Binder design against a BON domain protein from Novipirellula, step by step

The target is a BON domain protein from Novipirellula, and the sequence shown may be one domain of it.

Target sequence: MNENTIEQRLIKTLVRFGFPHLQVAVDSQGVAELIGSVATSDDRAFVASIASTTPGVTSVKNQLRVAKP

Starting binder sequence: SDEVEEIIDEIVERAVEIINNYAPDNQERKRKRIRAFLELKVELYEEIGEELGGDEEEFLEALREFLEEDAKKIVKAYIKEIEKDKEEEEEEEE

Predicted complex (target, then binder):
Amino acid sequence: MNENTIEQRLIKTLVRFGFPHLQVAVDSQGVAELIGSVATSDDRAFVASIASTTPGVTSVKNQLRVAKP
Amino acid sequence: SDEVEEIIDEIVERAVEIINNYAPDNQERKRKRIRAFLELKVELYEEIGEELGGDEEEFLEALREFLEEDAKKIVKAYIKEIEKDKEEEEEEEE
Repeated sequence: MNENTIEQRLIKTLVRFGFPHLQVAVDSQGVAELIGSVATSDDRAFVASIASTTPGVTSVKNQLRVAKP
Repeated sequence: SDEVEEIIDEIVERAVEIINNYAPDNQERKRKRIRAFLELKVELYEEIGEELGGDEEEFLEALREFLEEDAKKIVKAYIKEIEKDKEEEEEEEE
């Protein structure tokens, strides 16, 4: 049950901070995978920091793309 | 409370100062984002603290430790992604 709860809390936090369209998956090892597009490099870094500080997340696989050229 | 706000202010300023060494642009945006994130964590922590009870000094000490640990992780994640983006840009420009 922990990985499903972790995943939902991470999604809720991301929505609150303006990232409702990202794909988020947290596996049984606590690895959080982030997929999708963000506007800036700063957004990408901030989203990674949210995932990294979510209780139960042990590592972050950041596959976000920066869409703004 | 005033004490919680002081704890947040101290932690935010130190975190932004460290990140600024790696990416000095958009400091105000970073400060506002990190502050808002730490404020959210305080809201969650206060809910837990009210259930557990305890006096205010014990609560503030635990809160400070909690936020300092999270701030270290925030900074680490920020720096990791900033350095990754710089490496990609340098490869293209150089």

Every structure and every outcome described here is computed, not measured: a model predicts each interface and scores how well the binder should hold.

The first step swaps aspartic acid 85 to glutamic acid. This binder residue sits on helix 3, where the aspartic acid only grazes the target's Ser41 and Arg44. Predicted binding is unchanged, and the parent stays as it is. The glutamic acid now hydrogen-bonds to the target's Ser41, probably because its side chain is longer, but that one polar contact adds nothing visible to the prediction.

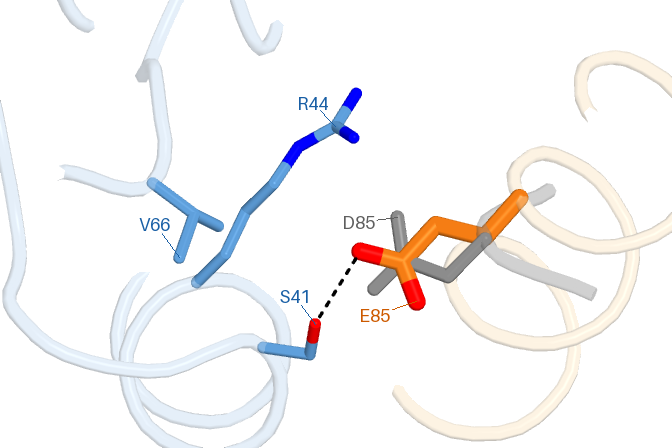
Aspartic acid 85 to glutamic acid, with the old side chain in gray, the new one in orange and the target's Ser41, Arg44 and Val66 in blue. The close-ups each come from a single predicted structure, whose polar contacts are dashed; the text follows the consensus of the predictions, so the two can differ.

Next comes lysine 41 to threonine, on the binder's helix 2. The lysine hydrogen-bonds to the target's Thr53, through both that residue's backbone and its side chain. Predicted binding is weaker, so the parent keeps its lysine. The threonine makes no lasting contact with the target, and the binder's Phe37 also loses touch with the target's Phe46. The likely reason is length: threonine is too short to replace what lysine did.

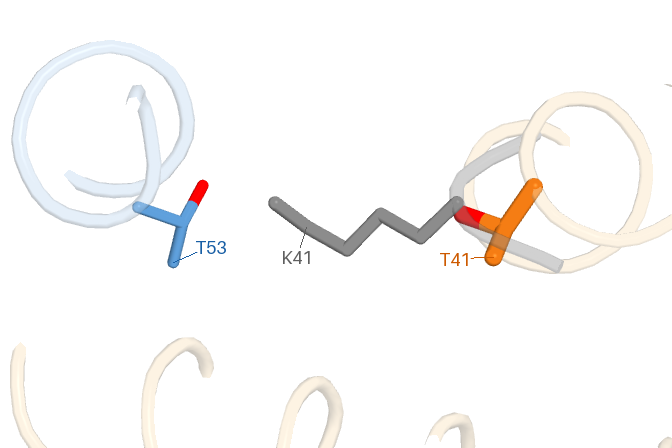
Lysine 41 to threonine, shown with the target's Thr53.

Two swaps are then made together: leucine 40 to valine on helix 2 and tyrosine 78 to phenylalanine on helix 3. The leucine rests against the target's Arg16. The tyrosine hydrogen-bonds to the target's Asp42 and lies against Asp42, Ala45 and Phe46. The modelled interface deteriorates, and neither swap is kept. Valine still touches Arg16 and adds Phe17, while phenylalanine keeps Ala45 and Phe46 but loses Asp42. Losing the tyrosine's hydroxyl may explain part of the drop, though the pair cannot be separated.

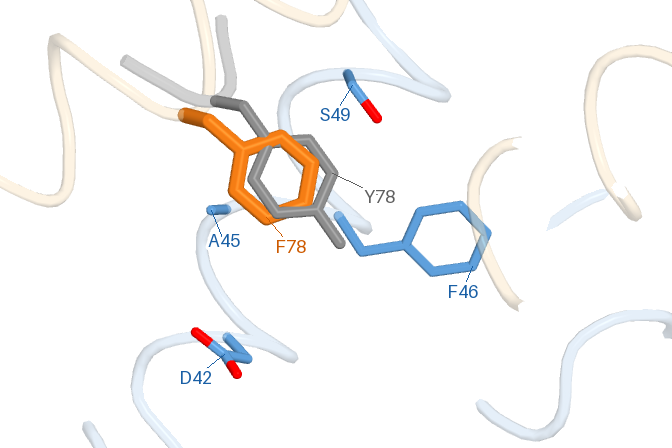
Tyrosine 78 to phenylalanine, shown with the target's Asp42, Ala45, Phe46 and Ser49.

Another pair on helix 3 follows: isoleucine 74 to valine and lysine 80 to leucine. The isoleucine touches the target's Ser49, and the lysine has no lasting contact. The design comes out behind in the prediction, and the parent stands. Valine still reaches Ser49, and leucine 80 touches nothing. Elsewhere the binder's Lys30 and Tyr78 lose contacts with Asp42, and Phe37 exchanges Phe17 for Thr53. These shifts fit the result, but they do not show which swap causes it.

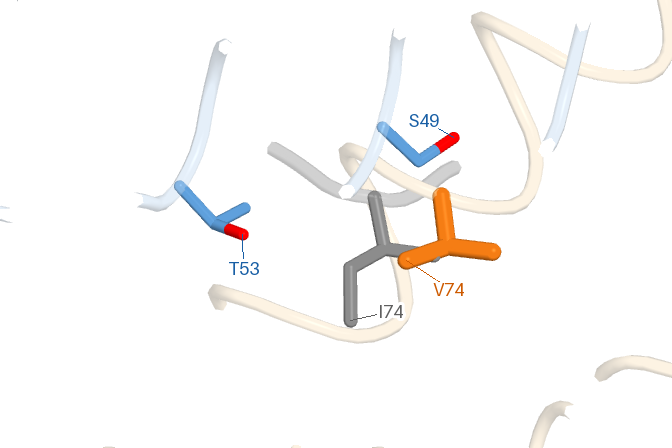
Isoleucine 74 to valine, shown with the target's Ser49 and Thr53.

Arginine 33 to lysine is a swap between two positively charged residues on helix 2. The arginine forms salt bridges with the target's Asp42 and Asp43 and also lies against Asp43 and Phe46. This swap is expected to hurt, and arginine stays. Lysine keeps both salt bridges and the contact with Phe46, but it no longer lies against Asp43. Charge alone therefore does not seem to be enough here, and arginine's larger side chain may matter too.

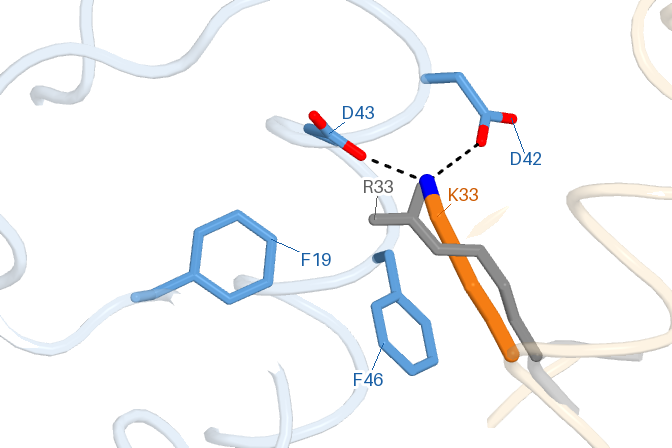
Arginine 33 to lysine, shown with the target's Phe19, Asp42, Asp43 and Phe46.

The next design changes tyrosine 78 to leucine and lysine 84 to tyrosine, both on helix 3. The tyrosine has its hydrogen bond to the target's Asp42 and its contacts with Ala45 and Phe46. The lysine sits near the target's Arg44, a residue of the same charge. Predicted binding is reduced, and the parent is unchanged. The model does not settle on a reliable placement for this design, so its new contacts cannot be read and the cause stays open.

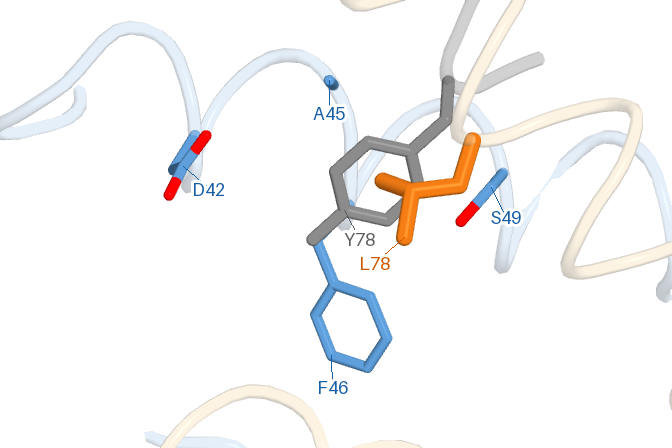
Tyrosine 78 to leucine, shown with the target's Asp42, Ala45, Phe46 and Ser49.

Aspartic acid 70 to threonine tests a helix 3 position at the edge of the target's Thr53, which the aspartic acid only brushes. In the prediction, the new design is level with the parent, which is retained. Threonine now rests against Thr53, as does the binder's Phe37, while Lys41 gives up its hydrogen bond to the Thr53 side chain. The gains and the loss may simply balance.

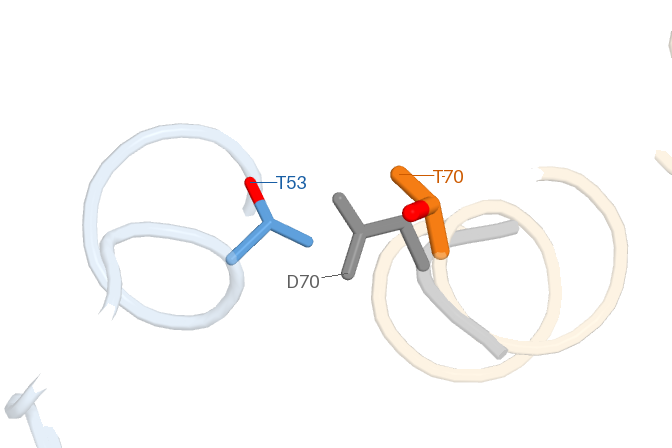
Aspartic acid 70 to threonine, shown with the target's Thr53.

Arginine 33 to histidine is combined with lysine 84 to phenylalanine. The arginine holds the target's Asp42 and Asp43 by salt bridges, and the lysine sits near the like-charged Arg44. The modelled interface is worse, and both swaps are dropped. Histidine keeps only Phe46, while phenylalanine 84 lies against Arg44. The binder's Asn26 gains a hydrogen bond to Asp42, but Lys30 and Tyr78 lose contacts there. Lost charge pairing with the two aspartic acids is a plausible reason, though the swap at 84 may contribute.

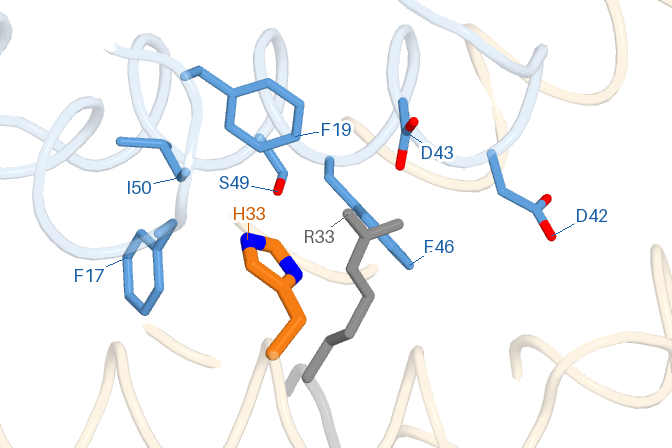
Arginine 33 to histidine, shown with the target's Phe17, Phe19, Asp42, Asp43, Phe46, Ser49 and Ile50.

Now arginine 33 to methionine is paired with phenylalanine 37 to leucine, both on helix 2. The arginine has its salt bridges to the target's Asp42 and Asp43, and the phenylalanine lies against Phe17, Phe46 and Ile50. Overall, the prediction barely moves, and the parent remains. Methionine loses the charge pairing but touches Phe19 and Phe46, and leucine keeps all three of the phenylalanine's contacts. One swap may be offsetting the other, which this design alone cannot settle.

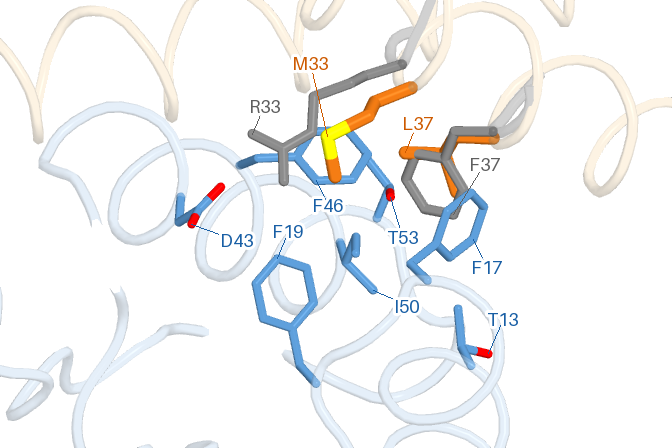
Phenylalanine 37 to leucine and arginine 33 to methionine, shown with the target's Thr13, Phe17, Phe19, Asp43, Phe46, Ile50 and Thr53.

Leucine 40 to aspartic acid and lysine 41 to leucine are neighbouring swaps on helix 2. Leucine 40 rests against the target's Arg16, and lysine 41 hydrogen-bonds to Thr53. Predicted binding is stronger, and both swaps are carried into the new parent. Aspartic acid 40 forms a salt bridge with Arg16, while leucine 41 only skims Thr53. The binder's Phe37 gains contacts with Thr13 and Thr53, though Lys30 loses its salt bridge with Asp42. Placing a negative charge beside a positive one probably helps, but the two swaps are not tested apart.

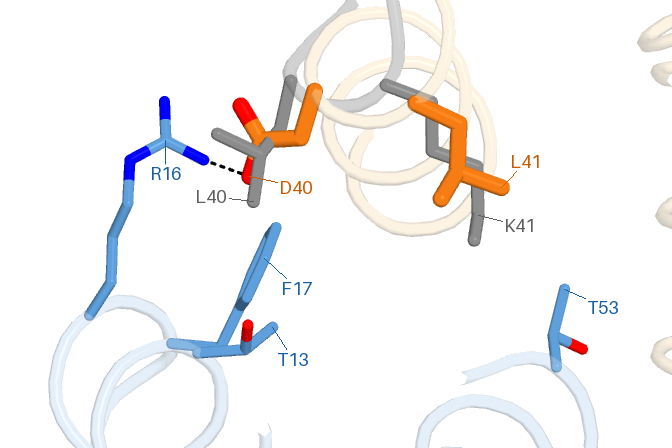
Leucine 40 to aspartic acid and lysine 41 to leucine, shown with the target's Thr13, Arg16, Phe17 and Thr53.

On this parent, leucine 44 to tryptophan on helix 2 is joined by glutamic acid 81 to leucine on helix 3. Leucine 44 touches the target's Arg9. Glutamic acid 81 forms a salt bridge with Arg44, hydrogen-bonds to Asn62 and lies against Ala45 and Ala48. The design falls behind in the prediction, and the parent is kept. Tryptophan holds Arg9 and adds Pro55, but leucine 81 retains only Ala45. The loss of the acid's polar contacts is the likelier cause, although tryptophan is not cleared.

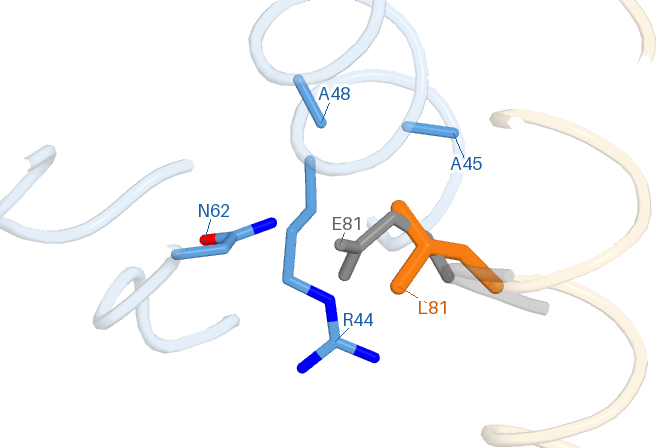
Glutamic acid 81 to leucine, shown with the target's Arg44, Ala45, Ala48 and Asn62.

Phenylalanine 37 to leucine returns, this time alone. In the current parent the phenylalanine touches the target's Thr13, Phe17, Phe46, Ile50 and Thr53. Predicted binding is improved, and leucine 37 joins the parent. It keeps Phe17, Phe46 and Ile50, adds Ser49, and gives up the two threonines. Around it, the binder's Lys30 regains its salt bridge with Asp42, and Leu41 now rests against Thr53. A smaller greasy side chain may let its neighbours settle better.

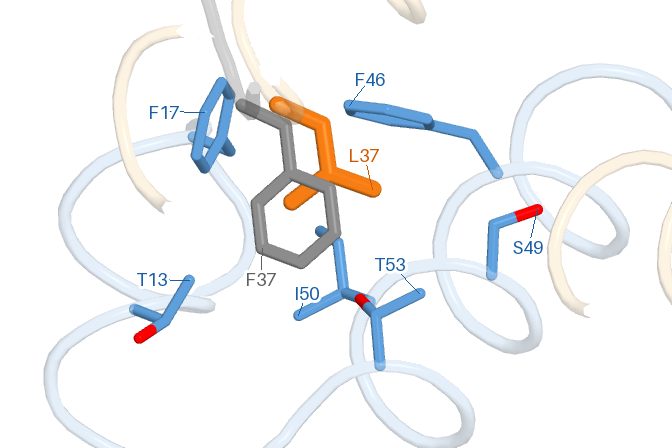
Phenylalanine 37 to leucine, shown with the target's Thr13, Phe17, Phe46, Ser49, Ile50 and Thr53.

The following design swaps aspartic acid 40 to lysine and glutamic acid 81 to methionine. Aspartic acid 40 has salt bridges with the target's Arg9 and Arg16, and glutamic acid 81 has one with Arg44 plus a hydrogen bond to Asn62. Predicted binding is far weaker, and the parent keeps both acids. Lysine 40 only grazes Phe17, and methionine 81 touches just Ala45 and Ala48. Removing two negative charges that face arginines, and putting a positive one in place of the first, probably explains much of this, but the shares are unknown.

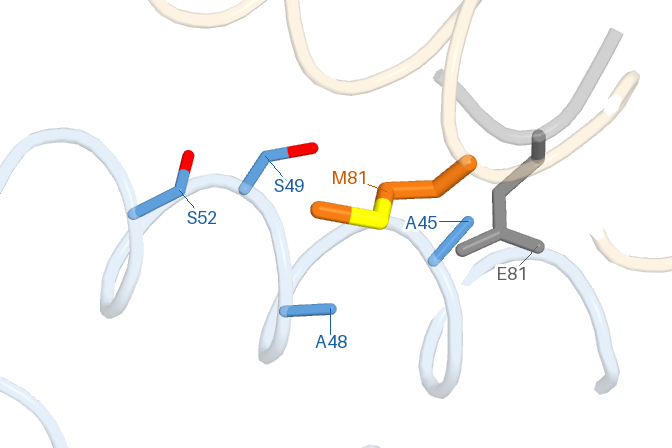
Glutamic acid 81 to methionine, with the old binder laid onto the new pose and the target's Ala45, Ala48, Ser49 and Ser52 shown.

Glutamic acid 6 to arginine lies on helix 1, away from the target, and the glutamic acid has no lasting contact with it. Predicted binding holds steady, and the parent is unchanged. Arginine finds no contact either. The binder's Lys84 loses a hydrogen bond to the backbone of the target's Asn62, with no visible effect on the outcome. Even a reversal of charge seems to matter little here.

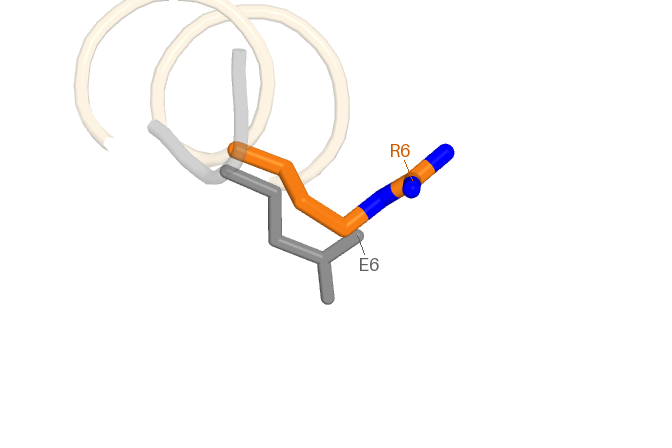
Glutamic acid 6 to arginine, with no target residue close enough to be drawn.

Position 70 comes up again, with aspartic acid 70 to leucine. In this parent the aspartic acid rests against the target's Thr53. The swap is expected to hurt, and the aspartic acid stays. Leucine touches the same Thr53, so the contacts do not explain the drop.

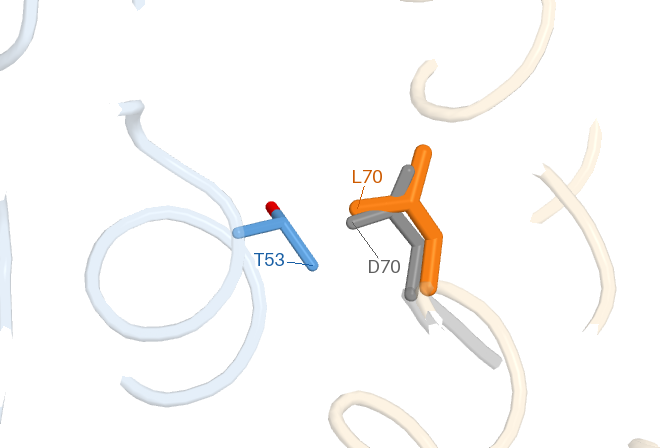
Aspartic acid 70 to leucine, shown with the target's Thr53.

Arginine 33 to methionine is now tried alone, with leucine 37 already in the parent. The arginine forms salt bridges with the target's Asp42 and Asp43 and lies against Asp43 and Phe46. The modelled interface deteriorates, and arginine remains. Methionine keeps only Phe46. On helix 3, the binder's Glu88 and Glu92 also lose their salt bridges, with Arg44 and Lys68. An uncharged side chain cannot pair with the two aspartic acids, which is the probable reason.

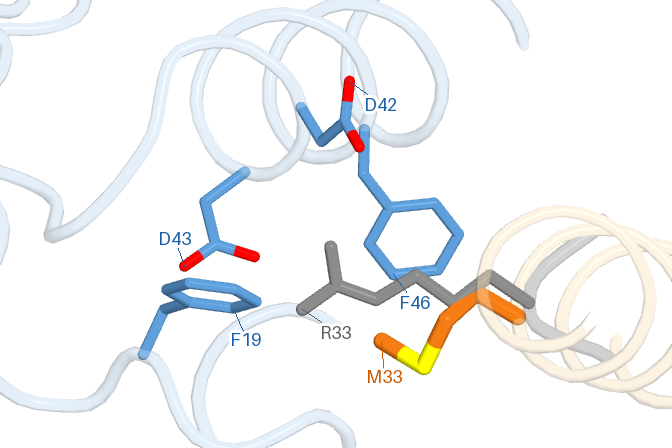
Arginine 33 to methionine, shown with the target's Phe19, Asp42, Asp43 and Phe46.

Alanine 77 to asparagine places a polar side chain on helix 3, where the alanine touches the target's Ala48 and Ser49. There is no real change in predicted binding, and alanine is retained. Asparagine hydrogen-bonds to the backbone of Ala48 and to Ser49 and Ser52. Meanwhile, the binder's Lys30 loses its salt bridge with Asp42, Leu37 its contact with Phe17, and Glu81 its hydrogen bond to Asn62. The new bonds may be paid for by those losses.

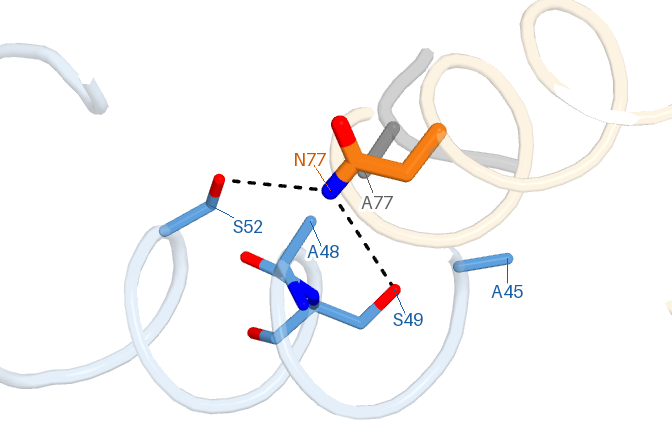
Alanine 77 to asparagine, shown with the target's Ala45, Ala48, Ser49 and Ser52.

Aspartic acid 85 to glutamic acid is tried once more, now with glutamic acid 92 to aspartic acid. Position 85 again skims the target's Ser41 and Arg44, and glutamic acid 92 forms a salt bridge with Lys68. The prediction rates the design about equal to the parent, and neither swap is adopted. Glutamic acid 85 hydrogen-bonds to Ser41, while aspartic acid 92, one carbon shorter, loses Lys68. Small gains and losses elsewhere leave no clear balance.

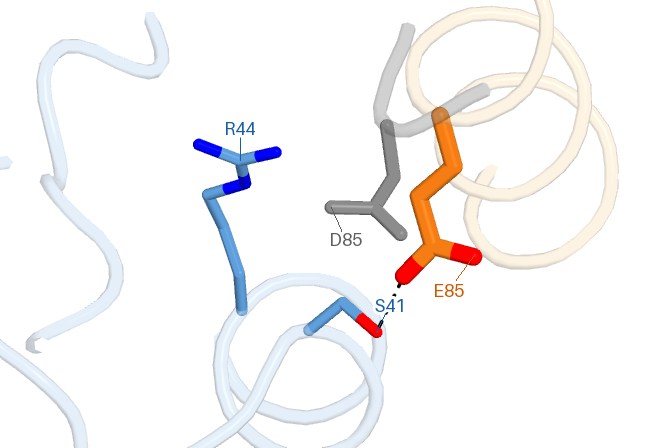
Aspartic acid 85 to glutamic acid, shown with the target's Ser41 and Arg44.

The best design overall is therefore the parent carrying aspartic acid 40, leucine 41 and leucine 37. It comes out far ahead of the starting binder in the prediction.

Final binder sequence: SDEVEEIIDEIVERAVEIINNYAPDNQERKRKRIRALLEDLVELYEEIGEELGGDEEEFLEALREFLEEDAKKIVKAYIKEIEKDKEEEEEEEE

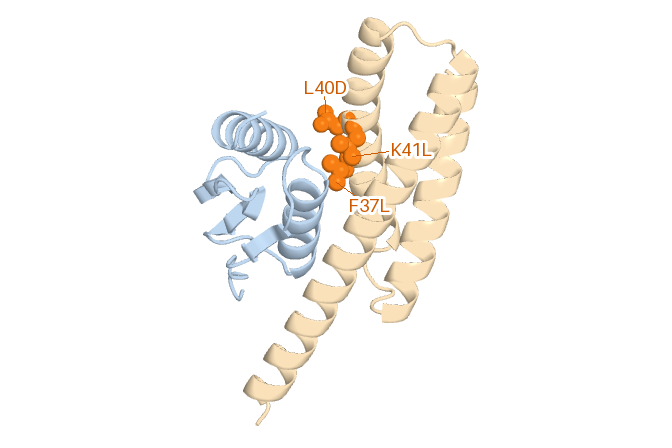
The whole final complex, with the target in pale blue, the binder in pale orange and the side chains that differ from the start as orange spheres.

The predictions favor a binder that meets this target with helices 2 and 3, matching charge around a greasy centre. At the centre, position 37 faces the target's Phe17, Phe46 and Ile50, and leucine does better there than phenylalanine once positions 40 and 41 have changed. Position 33 wants arginine, opposite Asp42 and Asp43: lysine and methionine each hurt alone, and histidine came with a loss in a pair. Position 40 appears to want an acid, facing Arg9 and Arg16, and lysine there is best avoided, though both results come from paired swaps. At 41, threonine hurts, while leucine works beside aspartic acid 40.

On helix 3, an acid at 81 suits Arg44 and Asn62, and greasy replacements appear only in designs that fall behind. Tyrosine at 78 is the safer choice, with the same doubt, since it was never swapped alone. Positions 6, 77 and 85 tolerate the changes tried, and 70 accepts threonine but not leucine. The broader lesson is to keep opposite charges facing each other, and not to expect one new hydrogen bond to improve the prediction when other contacts are lost.